Student: The target is the cell shape determination protein CcmA from Burkholderiales.

Target sequence: MTVSKHRDHAQLGQNHHRPNRRNPALITGETPVSNHDNHRPPARLVPAEQLNNISSLIAEGAVFEGNFSSREDLGLKIDGVLKGNISFATGGTVHIGPTGLIDSTTIEADHILLEGQVRGTLMARKTLEITGTATLLGDALYDALLDIHPRAKLRGKVEFRGDLELRTAEGTGSR

Starting minibinder: SSSYLEIEEEVEGTDIEVEYDVELDGDTYDVTLTVNGHEMEFDVPADAEEPQVLEPFLKNGSRLRLIPRPRRAQ

Every structure and binding effect we discuss is computed rather than measured.

In the first trial, does V11M+V18L+Q52I+F57L hurt binding?

Tutor: Yes, predicted binding drops. Neither design docks convincingly, so contacts cannot explain why. The start remains the reference, our best design so far.

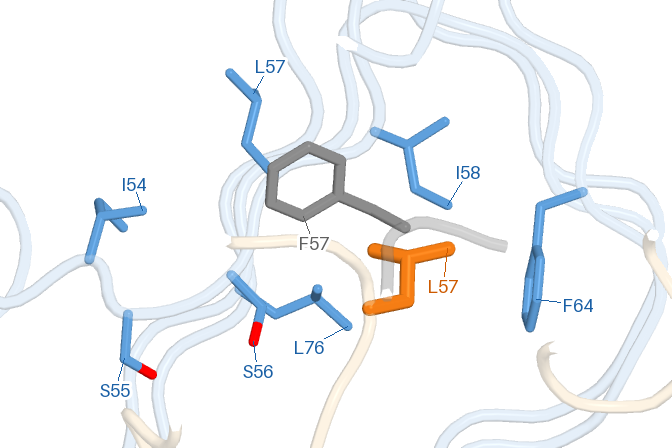
F57L near target I54–I58, F64 and L76, with the old side chain gray, the new orange and target residues blue. Dashes in these pictures mark polar contacts in a single prediction; the text follows the consensus of the predictions, so the two can differ.

Student: Would dropping T14G+F42N+E55Q+L64F mean missing a better binder?

Tutor: No, modelled binding declines. There is still no reliable pose to interpret.

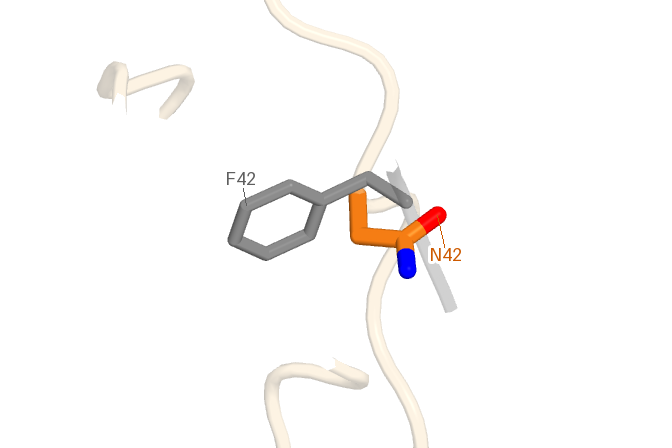
F42N, with the old binder overlaid on the new pose.

Student: Does V11I+Y20E+H38R+P56H bind better or worse than the reference?

Tutor: Better, by prediction, and it becomes the reference. A credible pose appears: binder R38 hydrogen-bonds to the target's D73 backbone and rests against L74, while binder H56 hydrogen-bonds to target S56 and the S55 backbone. Proline lacks a backbone NH and suits strands poorly, so removing it may help strand 5 pair with the target. Binder I11 and E20 make no lasting contact, but no mutation is tested alone.

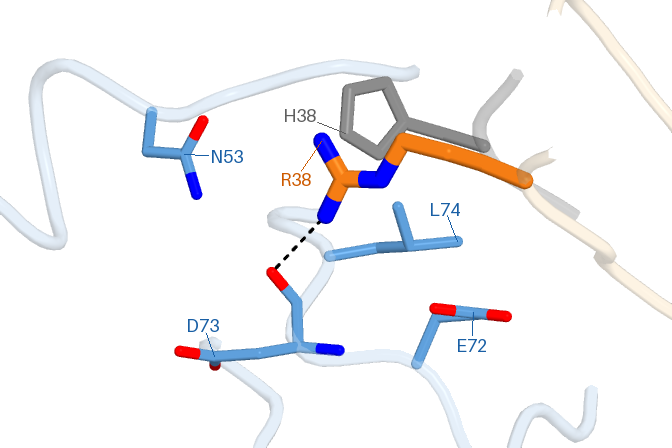
H38R near target N53, E72, D73 and L74.

Student: Say whether E41Q+V53L+F57S hurts or helps.

Tutor: It hurts predicted binding, and the pose becomes uncertain. In the reference, binder E41 and F57 pair backbone to backbone with target S69 and S55, respectively. The F57 ring also lies against target S55 and L57, packing that little serine probably cannot replace.

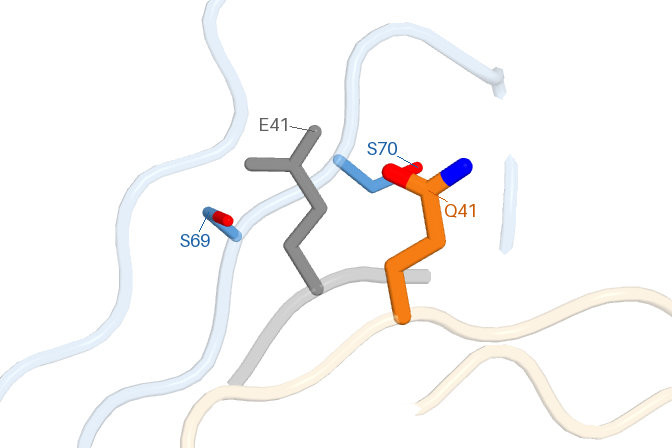
E41Q beside target S69 and S70.

Student: Should E9N+E41F+A48S be avoided?

Tutor: No, it boosts computed binding and is carried forward. Binder F41, in strand 4, keeps the backbone pairing with target S69 and trades another hydrogen bond for packing. In a binder loop, S48 hydrogen-bonds to target E65, which alanine only grazes. Either could contribute, while binder N9 has no stable contact.

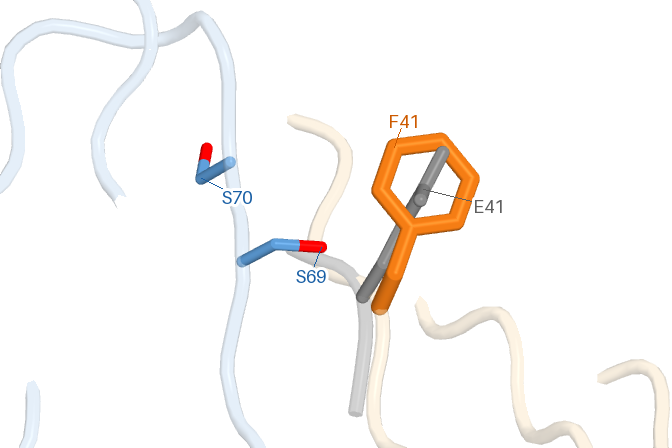
E41F beside target S69 and S70.

Student: Does S2E+S3L hurt binding?

Tutor: No, it is predicted to help, and both mutations join the reference. Neither strand 1 position touches the target consistently before or after, so the contacts leave this gain unexplained.

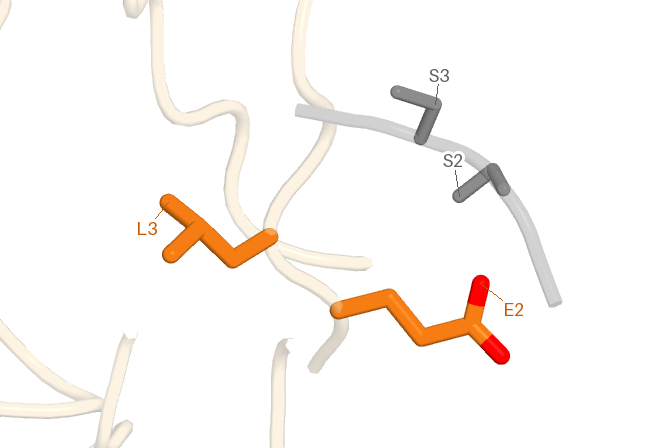
S2E+S3L, with the old binder overlaid on the new pose.

Student: I'm tempted to drop D43Y+L54H. Would I miss a better binder?

Tutor: No, drop it; expected binding declines. Binder Y43 keeps its backbone pairing with target N67 but loses aspartate's additional hydrogen bonds. Binder L54 nestles against target I58 and F64, whereas histidine meets S56 instead. That hydrophobic patch probably suits a nonpolar side chain better.

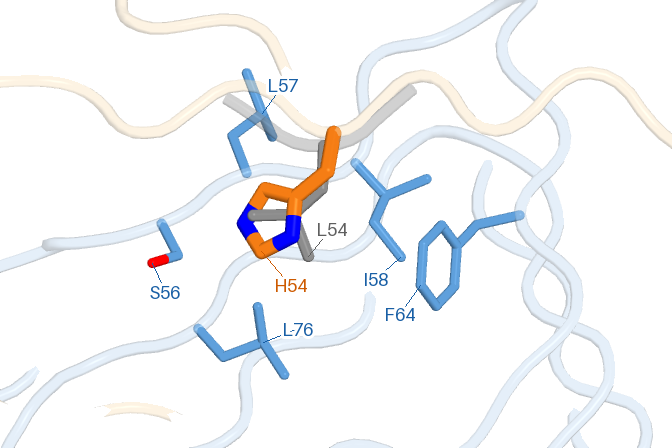
L54H near target S56, I58 and F64.

Student: I'm considering ordering M40E+E49N+F57S. Is it better or worse?

Tutor: Far worse in predicted binding. Binder E40 gains hydrogen bonds to target S55 and S56, but puts a charge against target F68 and L74, where methionine is probably more comfortable. Binder S57 keeps the backbone pairing but loses the ring's packing, and position 49 has no lasting contact either way. Extra hydrogen bonds apparently don't repay these costs.

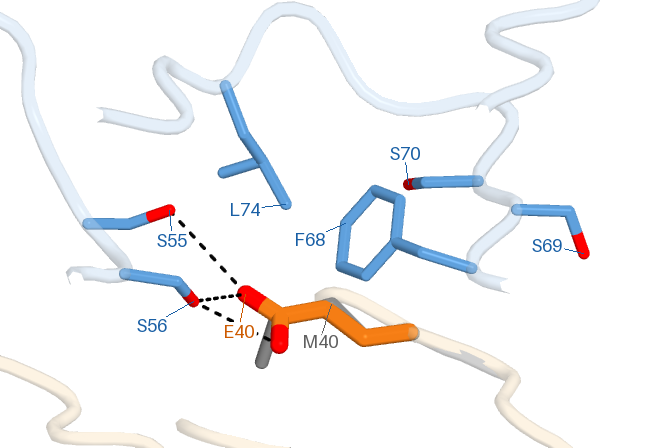
M40E near target S55, S56, F68 and L74.

Student: Does Y29F+Q52S+P68F hurt or help?

Tutor: It helps modelled binding greatly and becomes the reference. Binder F68, in strand 6, reaches target F64, which the proline does not. Binder S52 gives up packing on target E65 but keeps the bond to its backbone and the F64 contact. Binder F29 newly touches target M1, and binder F41 reaches target R71. Covering the hydrophobic F64 is a plausible cause, though three mutations and a shifted pose prevent assigning credit.

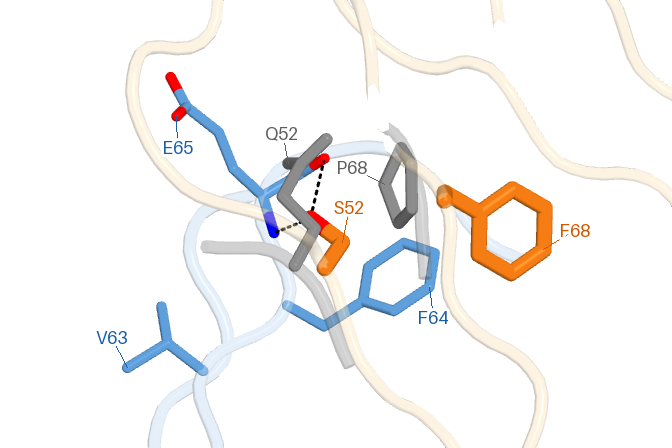
Q52S+P68F near target V63, F64 and E65, with the old binder overlaid on the new pose.

Student: Should L3E+F41E+S52T be avoided?

Tutor: Yes, predicted binding drops sharply, and the pose moves. Binder E41 retains its backbone pairing but loses the ring's packing across target S69, S70 and R71. Binder T52 loses the bond to the target's E65 backbone. Binder E3 also loses the pairing that L3 has by now formed with target T2 and S4.

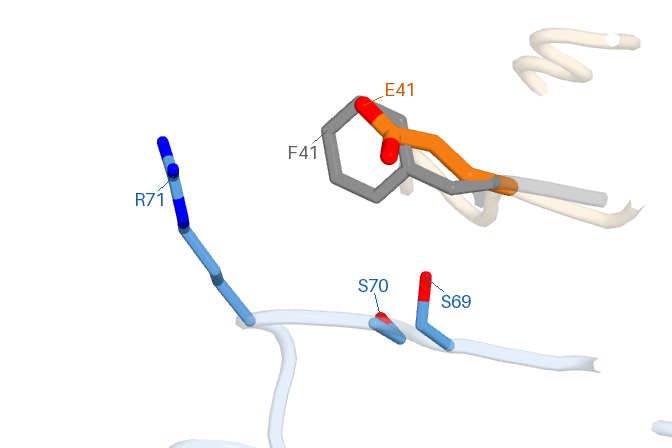
F41E beside target S69, S70 and R71.

Student: Does Y4A+M40L+E55D hurt binding?

Tutor: Yes, computed binding weakens. Binder L40 keeps target F68 and L74 and adds F88, and binder D55 still pairs with target L57. However, binder A4 loses tyrosine's contact with target S4, the pose shifts, and the salt bridge from binder E39 to target R71 disappears. Preserving local contacts may not be enough when others loosen.

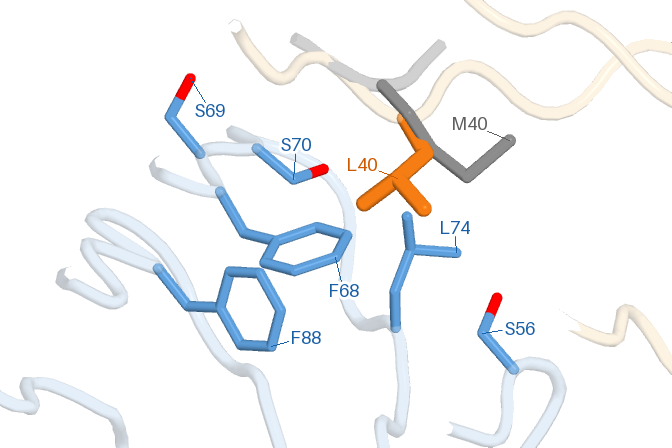
M40L near target F68, L74 and F88.

Student: Would skipping S48N+S52H+F57R+F68M cost me a better binder?

Tutor: No, predicted binding falls steeply. Binder N48 and H52 keep their hydrogen bonds to target E65. But binder R57 loses packing on target I54 and L57, binder M68 no longer holds target F64, and binder V53 unpairs from target V63. Losing the two aromatic rings is the likeliest explanation.

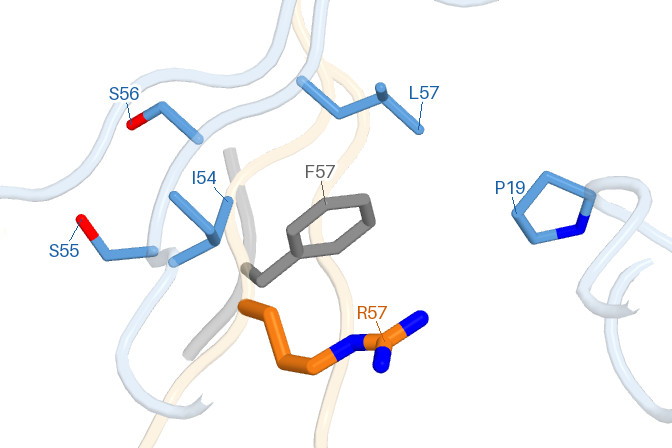
F57R near target I54, S55, S56 and L57.

Student: Is M40R+F41W better or worse than the reference?

Tutor: Worse; modelled binding drops. Binder R40 still touches target F68 and L74, but probably pays for bringing a charge there. Binder W41, although larger than phenylalanine, covers only target S69, losing S70 and R71. Binder E39 loses its salt bridge too.

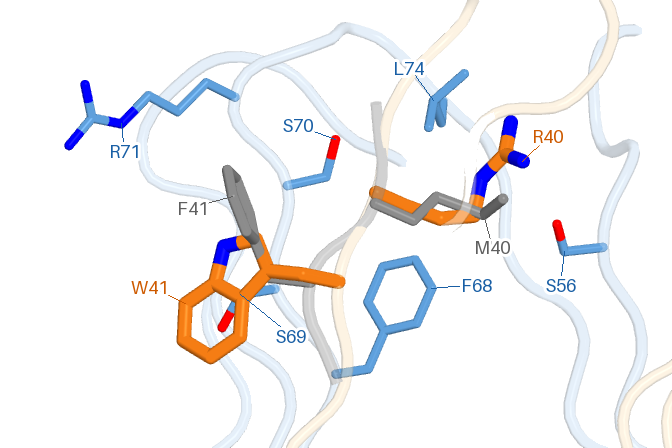
M40R+F41W near target F68, S69, S70, R71 and L74.

Student: Say whether L3E+V22T hurts or helps.

Tutor: Neither; predicted binding is about the same, so the reference stays. The pose shifts and contacts with target T2, V3 and S4 vanish, suggesting they matter little. It also points to F41E or S52T as the problem in the earlier trial containing L3E.

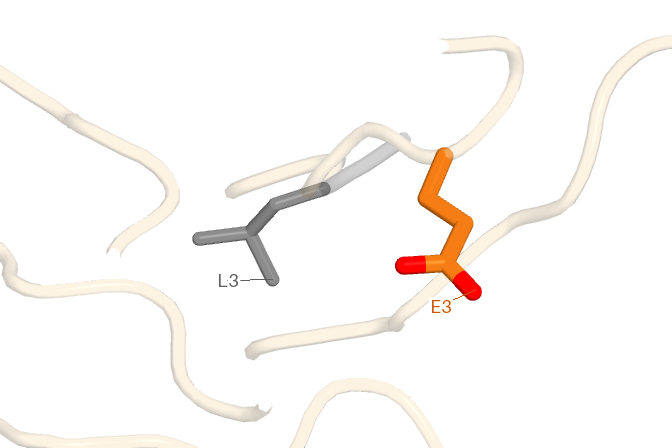
L3E, with the old binder overlaid on the new pose.

Student: Should D30H+L54I be avoided?

Tutor: No, it improves expected binding, and both mutations are kept. Binder L54 touches target S56 and F64 in the reference, whereas isoleucine meets target I58, F64 and F68. Its branched, strand-favoring side chain plausibly fits that hydrophobic patch better. Binder H30 makes no persistent contact, though it could contribute indirectly.

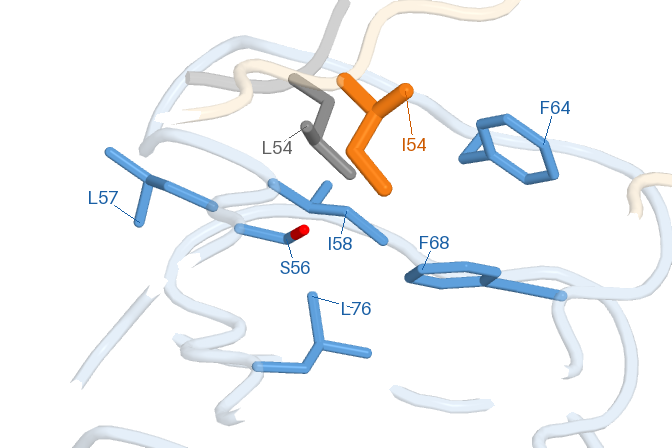
L54I near target S56, I58, F64 and F68.

Student: Does D21E+V44I hurt binding?

Tutor: No, predicted binding is essentially unchanged, and the reference stands. Binder V44 only brushes target E65, while I44 leans on target F64 without evident benefit. Binder position 21 has no stable contact either way.

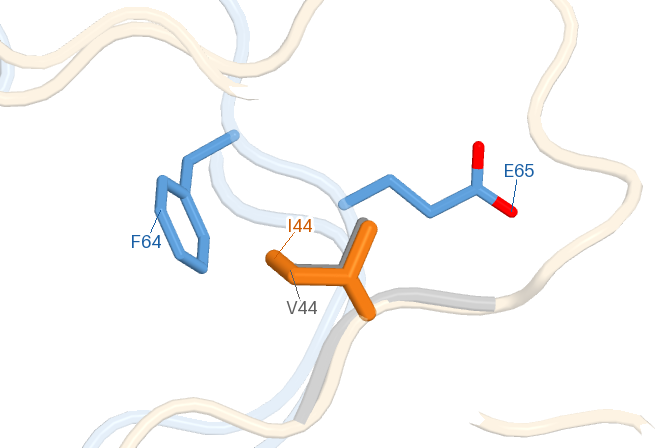
V44I beside target F64 and E65.

Student: Which design is best overall?

Tutor: The reference that adds D30H+L54I, which is predicted to bind far better than the start.

Final sequence: SELYLEIENEIEGTDIEVEEDVELDGDTFHVTLTVNGREMFFDVPADSEEPSVIEHFLKNGSRLRLIFRPRRAQ

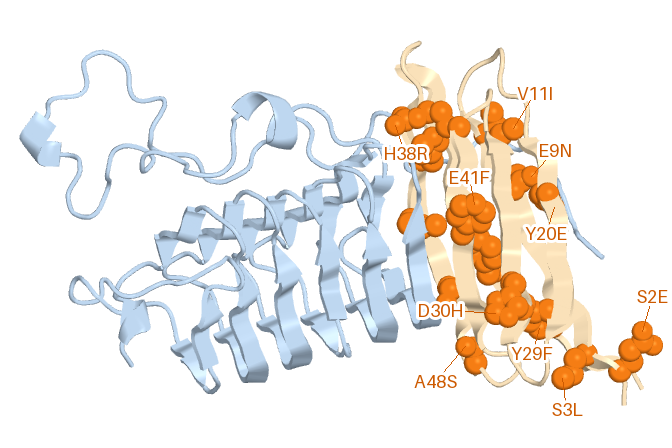
The final complex, with the target pale blue, the binder pale orange and side chains that differ from the start as orange spheres.

Student: What does this target want from a binder?

Tutor: The predictions favor two binder strands that pair with the target's backbone. In strand 4, positions 41 and 43 pair with target S69 and N67. In strand 5, positions 53, 55 and 57 pair with target V63, L57 and S55.

They also favor nonpolar side chains around that framework. Binder M40, F42, I54 and F68 together cover target I58, F64, F68 and L74, while phenylalanines at binder 41 and 57 lie over the paired segments. Polar binder residues complete the interface: E39 forms a salt bridge with target R71, D43 hydrogen-bonds to target N67, S48 and S52 to target E65, and H56 to target S55 and S56.

Because the mutations come in groups, the cautions are inferences. In the binder, the predictions argue against a charge at 40, glutamate or tryptophan at 41, tyrosine at 43, histidine at 54, proline at 56, and giving up the aromatic rings at 57 and 68.